Side-chain substitutions in a nanobody against a GIY-YIG domain protein

The surface covered by the binder combined an exposed β-strand, a helix bearing acidic and hydrophobic side chains, and the loops and short helix near the target's C-terminus. The target was a GIY-YIG domain-containing protein from Sediminibacterium sp. KACHI17, and the binder was a 119-residue nanobody. All structures and outcomes here were computed, not measured, and real binding may differ.

Target sequence: MAYYVYIIQSLSDNSFYKGFTESPLQRLAQHNNKESNFTSKKTPWKLVYVEELVSEKEALIREKNLKKAMVERIESLIMHPKNIINHFQ

Starting nanobody: QVQLQESGGGLVQAGGSLRLSCAASGSTSGIQGMGWYRQAPGKLRELVAAITKRGYITYADSVKGRFTISRDNAKNTVYLQMNSLKAEDTAVYYCNAAAFPGLIIRLYWGQGTQVTVSS

Here is the predicted structure of the unmutated complex.
Amino acid sequence: MAYYVYIIQSLSDNSFYKGFTESPLQRLAQHNNKESNFTSKKTPWKLVYVEELVSEKEALIREKNLKKAMVERIESLIMHPKNIINHFQ
Amino acid sequence: QVQLQESGGGLVQAGGSLRLSCAASGSTSGIQGMGWYRQAPGKLRELVAAITKRGYITYADSVKGRFTISRDNAKNTVYLQMNSLKAEDTAVYYCNAAAFPGLIIRLYWGQGTQVTVSS
């Protein structure tokens, strides 16, 4: 079973939201269908970053670290080879 | 879709300069950033420099003060000016771009251009 950390960016105010999931495309759809209270006020969202982790524990640790990252770091991660976004269509 | 065309690589003496170019074509209006990565034999591909649509620029520590990334938006082209070249700069340099055709970002990579620095 694969675990992913992901980053979405709001089209309404350009803010970032970070999470983890087993299904990045399904989770993006849930955010855009307003199925999460925190993100429903800033729809629509774009999926900008996906990284695979070996376990849920590692995904939680990575998510916590991403939540501390400055915007410049996030923008750099989007361009980074570890971003496996191209695996998701 | 986005296509990337790199140029400007070659053989240069240590202390010399090169200017790399990467022209983007196709669906370029959605480009959110472009950058340069390099890979030497036996090493991982590493960041050299990147520039975002908003103009935020990042450099690897090893190239700060020697390399400059710049952008010509009219030509959808990014440049890497490489000065004071060292043997350790020898690598294949890859251009990349991040772009939105929809609600999921896409990463595009060029074929790479060889830079060889001789002493």
């Amino acid at each position: 079973m694969a675990y992913y950390v992901y980053i979405i960016q709001s089209l309404s105010d350009n803010s970032f939201y970070k999470g983890f999931t087993e299904s990045p495309l399904q989770r993006l759809a849930q955010h855009n269908n307003k199925e999460s209270n925190f993100t429903s006020k800033k729809t629509p969202w774009k999926l900008v970053y996906v990284e695979e982790l070996v376990s849920e524990k590692e995904a939680l640790i990575r998510e916590k670290n991403l939540k501390k990252a400055m915007v410049e770091r996030i923008e750099s991660l989007i361009m980074h080879p570890k971003n496996i976004i191209n695996h998701f269509q | 879709q986005v296509q990337l065309q790199e140029s400007g690589g070659g053989l240069v003496q240590a202390g010399g300069s090169l200017r790399l170019s990467c022209a983007a074509s196709g669906s370029t209006s959605g480009i959110q950033g472009m950058g340069w990565y390099r890979q030497a034999p036996g090493k991982l591909r590493e960041l050299v420099a990147a520039i975002t649509k908003r103009g935020y620029i990042t450099y690897a520590d090893s190239v700060k003060g020697r390399f400059t990334i710049s952008r010509d938006n009219a030509k959808n082209t990014v440049y890497l000016q490489m000065n004071s070249l060292k043997a350790e700069d020898t690598a294949v340099y890859y251009c990349n771009a991040a772009a939105f055709p929809g609600l999921i970002i896409r990463l595009y990579w060029g074929q790479g251009t060889q830079v060889t620095v001789s002493s």

Residues are numbered sequentially along each chain, without an antibody numbering scheme. Each step modified the current lead, the best design up to that point, and was compared with it.

Step 1. Arginine 106 in CDR3 was changed to valine. The arginine had hydrogen-bonded to the backbone of target Ile85 and Phe88 and rested against Gln89. With this substitution, the binder was predicted to bind less strongly. The complex could not be modelled reliably. Valine has no side-chain hydrogen-bond donor, and in this background nothing appeared to make up for the arginine's bonds.

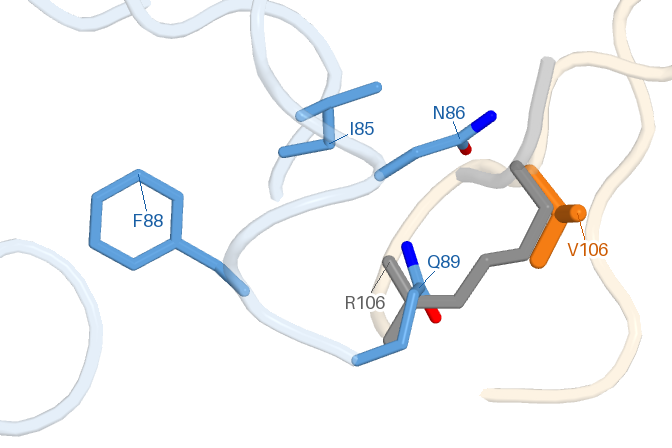
Arginine 106 to valine near target Ile85, Asn86, Phe88 and Gln89, with the old side chain gray, the new one orange and target residues blue. The close-ups each come from a single predicted structure, whose polar contacts are dashed; some don't hold up in repeat predictions, and the text doesn't count them.

Step 2. Two CDR3 residues changed together, leucine 103 to alanine and isoleucine 105 to glutamate. Both had formed backbone-to-backbone hydrogen bonds with target Leu47, and the isoleucine also lay against Val48 and Ile85. The variant came out far behind the current lead in predicted binding, with no dependable binding geometry. Placing a charge among hydrophobic side chains was a plausible cause, although the alanine may have contributed.

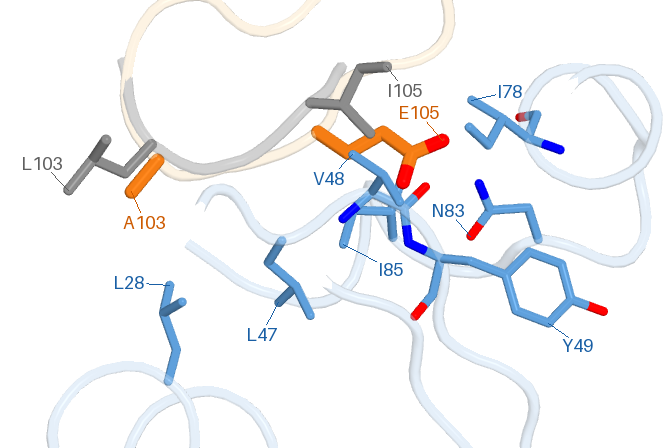
Leucine 103 to alanine and isoleucine 105 to glutamate, overlaid on the earlier pose near target Leu47, Val48, Ile78 and Ile85.

Step 3. Leucine 107 in CDR3 became glycine. The leucine had packed against target Asn83 and Ile85 while its backbone bonded to Asn86. The computed verdict was a probable loss in affinity, and the binder's placement became uncertain. Glycine removes the side chain and loosens the backbone, either of which could have unsettled this end of the loop.

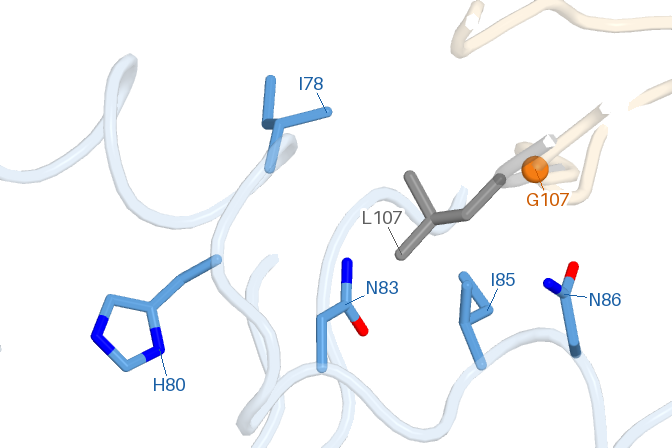
Leucine 107 to glycine beside target Asn83, Ile85 and Asn86.

Step 4. Isoleucine 105, bonded through its backbone to target Leu47 and touching Val48 and Ile85, was replaced by leucine. Predicted recognition of the target was about equal to that of the current lead, which was retained. Leucine kept those contacts and also reached Ile78. Binder Arg106 meanwhile traded its bonds to the backbone of target Ile85 and Phe88 for one to Gln89. The hydrophobic patch seemed to accept either isomer.

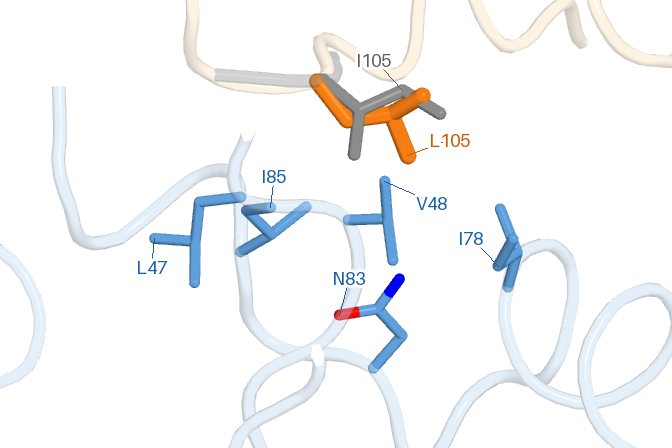
Isoleucine 105 to leucine among target Leu47, Val48, Ile78 and Ile85.

Step 5. Arginine 106 to valine was combined with leucine 107 to arginine. The original arginine had engaged target Ile85, Phe88 and Gln89, and the leucine Asn83, Ile85 and Asn86. Edited this way, the binder was expected to bind more strongly, and it became the current lead. Val106 only grazed target Asn86 and Gln89. Arg107, however, hydrogen-bonded to the backbone of Met79, His80 and Asn83, packed against Met79 and Ile85, and kept the backbone bond to Asn86. Binder Leu47, Ala50 and Arg54 gained packing on target Pro81, Met79 and Glu75, respectively, while binder Asn96 lost its bond to Met79. Since valine alone had been unfavorable in step 1, the gain probably came from Arg107, whose guanidinium group can donate to several backbone carbonyls at once.

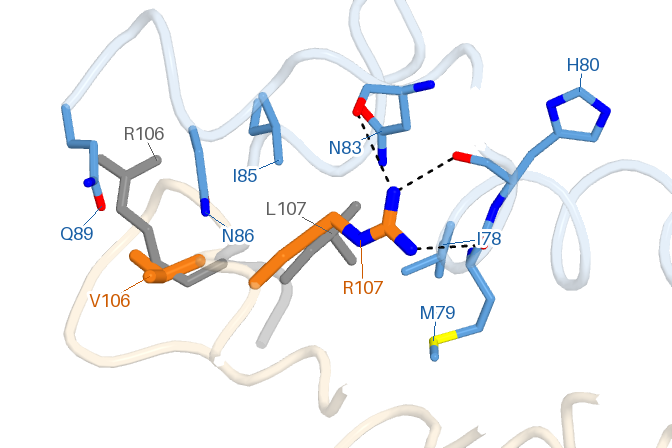
Arginine 106 to valine and leucine 107 to arginine near target Met79, His80, Asn83, Ile85, Asn86 and Gln89.

Step 6. Valine 106 was changed to isoleucine and arginine 107 to lysine. The valine had made little contact, whereas the arginine had bonded to the target backbone at Met79, His80 and Asn83. The prediction put this pair behind the current lead. Ile106 packed against target Gln89. Lys107 kept the packing and the bonds to His80 and Asn86, but lost those to Met79 and Asn83. This suggested that positive charge could not replace arginine's broad spread of donors, though the lysine was not tried alone.

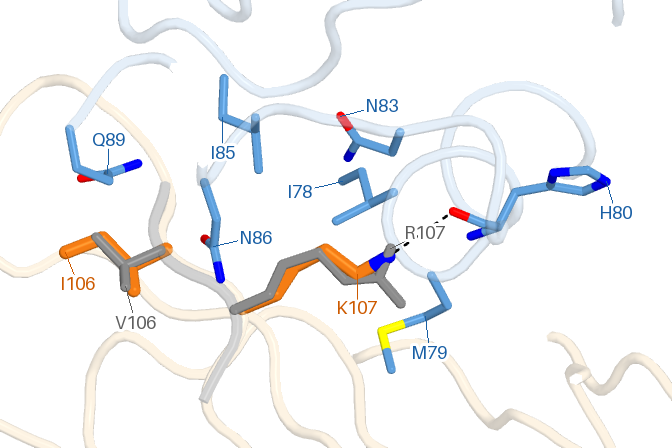
Valine 106 to isoleucine and arginine 107 to lysine near target Met79, His80, Asn83 and Gln89.

Step 7. Glycine 33 in CDR1 became alanine, and arginine 107 became tyrosine. The glycine had just brushed target Met79, and the arginine had been bonded along the backbone of Met79, His80 and Asn83. The modelled result was a large drop in affinity, without a trustworthy complex. A rigid ring with a single hydroxyl probably could not reproduce the arginine's bonds, but the added methyl at position 33 could also have mattered.

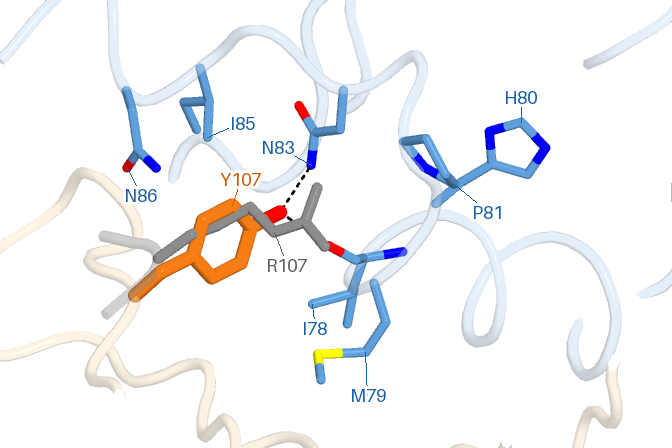
Arginine 107 to tyrosine near target Met79, His80, Pro81 and Asn83.

Step 8. In CDR2, alanine 50 was changed to leucine and tyrosine 56 to threonine. They had rested on target Met79 and Glu72, respectively. In this variant, predicted recognition was much poorer than in the current lead, and no convincing arrangement emerged. Leucine may have crowded Met79, or threonine may have been too short to cover Glu72. The paired change could not distinguish these explanations.

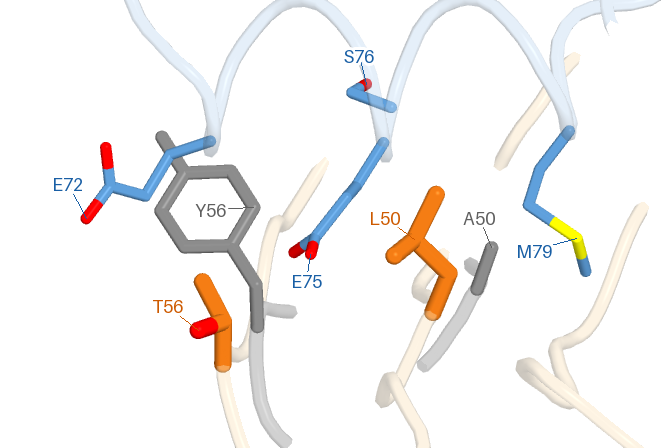
Alanine 50 to leucine and tyrosine 56 to threonine facing target Glu72, Glu75, Ser76 and Met79.

Step 9. Arginine 107 alone was changed to valine. Its side chain had bonded to the backbone of target Met79, His80 and Asn83 and packed against Met79 and Ile85. So edited, the binder was predicted to bind far less strongly. Val107 retained only the backbone bond to Asn86. Binder Ala50 also lost contact with target Met79, and binder Ile104 with target Leu25. This single substitution gave the clearest evidence that the site rewarded a long side chain able to donate hydrogen bonds.

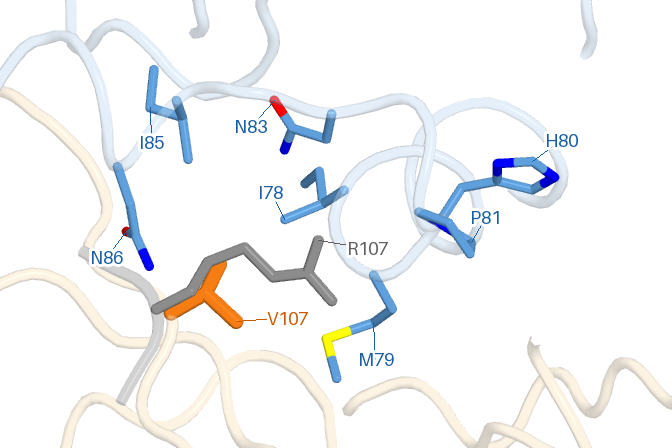
Arginine 107 to valine near target Met79, His80, Asn83, Ile85 and Asn86.

Step 10. Asparagine 96, at the base of CDR3 and in contact with target Met79, became phenylalanine. The variant fell far behind the current lead in computed binding and could not be placed with confidence. Aromatic rings often pair well with methionine, but here there was probably too little room for one.

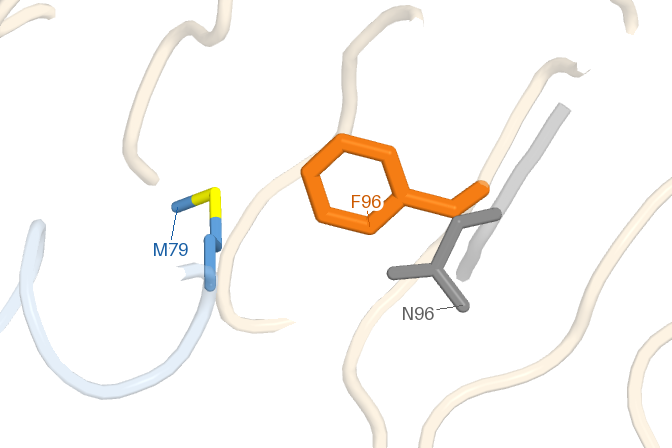
Asparagine 96 to phenylalanine beside target Met79.

Step 11. Isoleucine 105 was changed to phenylalanine. The isoleucine had paired with the backbone of target Leu47 and touched Val48 and Ile85. The calculation pointed to a probable gain in affinity, and this variant became the current lead. The binder shifted, with Phe105 packing against target Ile78 and Ile85 and bonding through its backbone to Gln89. Binder Thr52, Arg54 and Ala98 gained contacts with target Ser76, Glu72 and Met79, respectively. The backbone pairing with target Leu47 was lost, as were binder Tyr37's bond to Met79 and Arg54's packing on Glu75. The larger hydrophobic side chain apparently favored a different seating, so the gain could not be assigned to one contact.

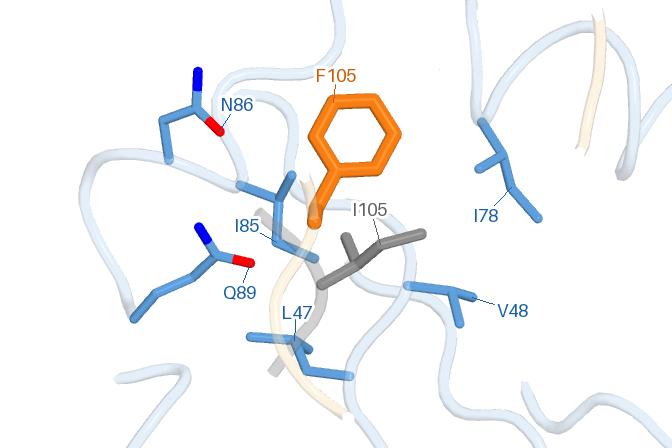
Isoleucine 105 to phenylalanine near target Leu47, Val48, Ile78, Ile85 and Gln89.

Step 12. In CDR1, threonine 28 became valine and glycine 30 became leucine. Neither had touched the target consistently. Predicted recognition was much poorer than in the current lead. The new residues made no lasting contact either, so the interface did not explain the result. An altered CDR1 conformation was one possibility.

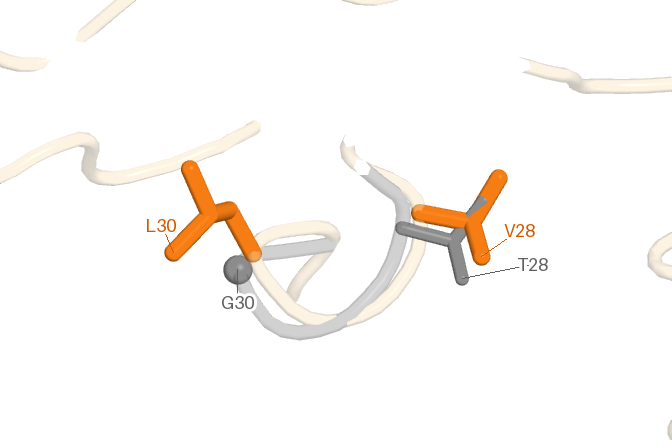
Threonine 28 to valine and glycine 30 to leucine, with no target residue near enough to draw.

Step 13. CDR3 received proline 101 to lysine, isoleucine 104 to valine and phenylalanine 105 to leucine. The proline had no stable contact, the isoleucine lay against target Gln89, and the phenylalanine touched Ile78 and Ile85, with a backbone bond to Gln89. With these substitutions the binder was expected to bind more strongly, and it became the current lead. It shifted again. Val104 packed against target Leu47 and Ile85, while Leu105 restored backbone pairing with Leu47 and touched Val48 and Ile78. Lys101 made no steady contact. Binder Tyr37 regained its bond to target Met79, and binder Thr52 bonded to Glu75, although CDR2 lost some packing on Glu72 and Ser76. Recovering the strand pairing with a good hydrophobic fit may have helped, but no single substitution could be credited.

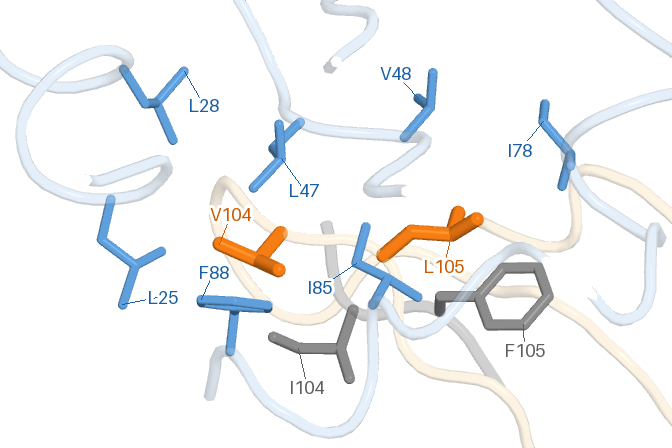
Isoleucine 104 to valine and phenylalanine 105 to leucine among target Leu25, Leu47, Val48, Ile78 and Ile85.

Step 14. Glutamine 32 in CDR1, which lightly touched target Gln9 and Ile78, was changed to threonine. The prediction placed the variant far behind the current lead. Thr32 still grazed Ile78 but no longer reached Gln9, and binder Leu105 gained contact with target Ile85. Such small differences did not account for so large a loss.

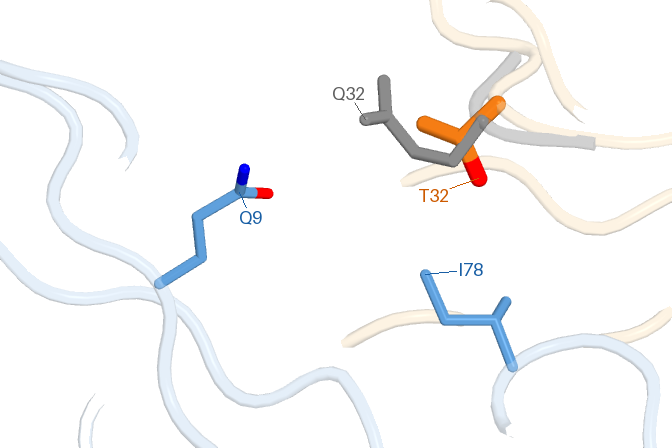
Glutamine 32 to threonine near target Gln9 and Ile78.

Step 15. Glycine 35 in CDR1, in faint contact with target Met79, became aspartate. The modelled outcome was a large loss in affinity, with no reliable pose. The substitution probably forced both bulk and charge into a tight space beside the hydrophobic methionine.

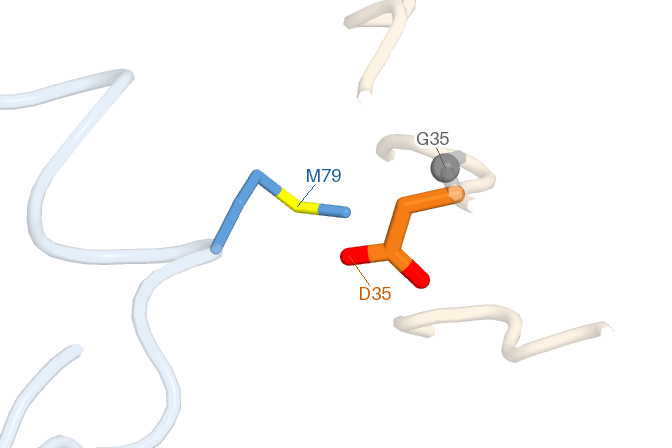
Glycine 35 to aspartate beside target Met79.

Step 16. Glycine 33 to serine, tyrosine 56 to lysine and phenylalanine 100 to serine were made together. The glycine had brushed target Met79, the tyrosine had covered Glu72 and Glu75, and the phenylalanine had lain on Lys46 and Val48. In this variant, computed recognition was far poorer than in the current lead. Ser33 packed against Met79, but Lys56 touched only Glu72, forming no salt bridge, and Ser100 hardly reached Lys46. Binder Val106 gained contact with target Gln89, while binder Leu47, Thr52 and Val104 each lost an interaction. Removing both aromatic surfaces was a likely cause, though their separate effects were unknown.

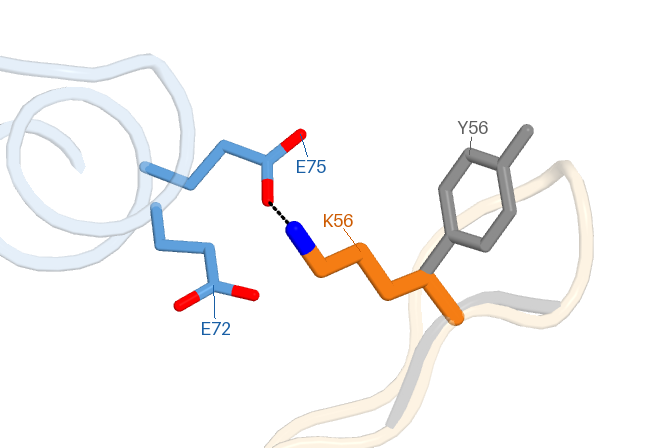
Tyrosine 56 to lysine near target Glu72 and Glu75, with the previous binder overlaid on the new pose.

Step 17. Tyrosine 56 was changed to tryptophan and leucine 103 to isoleucine. The tyrosine had packed against target Glu72 and Glu75, while the leucine touched Lys46 and paired with the backbone of Leu47. The edited binder was predicted to bind less strongly. Both replacements kept those contacts, Trp56 adding a hydrogen bond to Glu75 and Ile103 reaching Leu28. Binder Arg107 also gained packing on target Asn86, but binder Thr52 lost all contact with Glu75. The tryptophan may simply have displaced its neighbor from that glutamate, although the contacts did not clearly explain the decline.

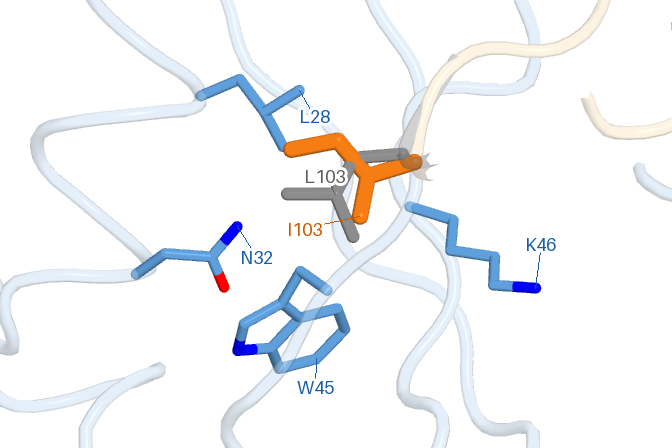
Leucine 103 to isoleucine near target Leu28, Asn32, Trp45 and Lys46.

Step 18. Leucine 105, paired with the backbone of target Leu47 and touching Val48 and Ile78, was changed to isoleucine. The variant came out about level with the current lead in predicted binding and was not adopted. Ile105 kept the pairing and the Val48 contact but exchanged Ile78 for Ile85. Binder Thr52 and Arg107 gained packing on target Ser76 and Asn86, respectively. As in step 4, the isomers seemed interchangeable.

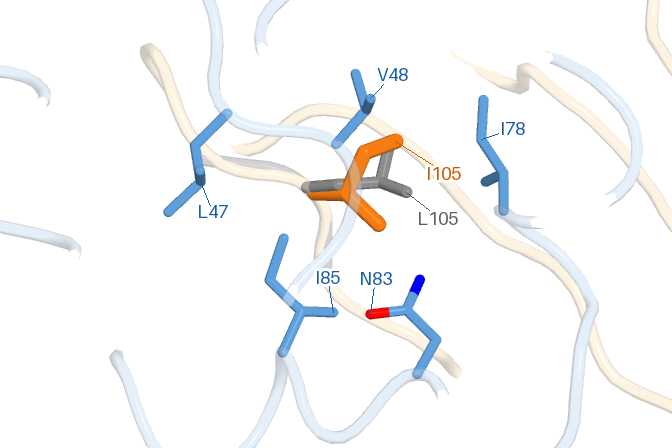
Leucine 105 to isoleucine among target Leu47, Val48, Ile78 and Ile85.

The best design overall was the one from step 13. It differed from the start by proline 101 to lysine, isoleucine 104 to valine, isoleucine 105 to leucine, arginine 106 to valine and leucine 107 to arginine. Its interface was modelled with confidence, and its predicted binding was far better than that of the starting nanobody.

Final sequence: QVQLQESGGGLVQAGGSLRLSCAASGSTSGIQGMGWYRQAPGKLRELVAAITKRGYITYADSVKGRFTISRDNAKNTVYLQMNSLKAEDTAVYYCNAAAFKGLVLVRYWGQGTQVTVSS

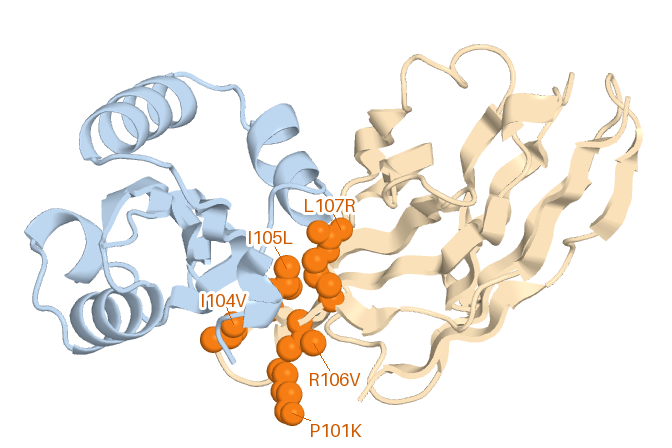
The whole final complex, with the target pale blue, the binder pale orange and side chains that differ from the start as orange spheres.

For this target, the predictions favored a CDR3 that paired with the backbone of target Leu47 through binder positions 103 and 105 and laid hydrophobic side chains, such as Val104 and leucine or isoleucine at 105, against target Leu47, Val48, Ile78 and Ile85. Phenylalanine also suited position 105, in a shifted pose. The clearest preference was for arginine at binder position 107, reaching the backbone of target Met79, His80 and Asn83. With it present, valine was enough at 106.

Around target Met79, the models favored small binder residues, namely Gly35, Ala50 and Asn96, with framework Tyr37 bonding to the methionine's backbone and joining binder Leu47 against target Pro81. Binder Thr52 and Arg54 supplied polar partners for target Glu75. Tyr56 covered target Glu72 and Glu75, and Phe100 covered Lys46 and Val48, although the evidence for keeping these aromatics came from combined substitutions. The predictions argued against bulk or charge beside Met79, an acidic residue at 105 and short side chains at 107. They also advised caution in CDR1, where even residues with little or no target contact proved costly to change.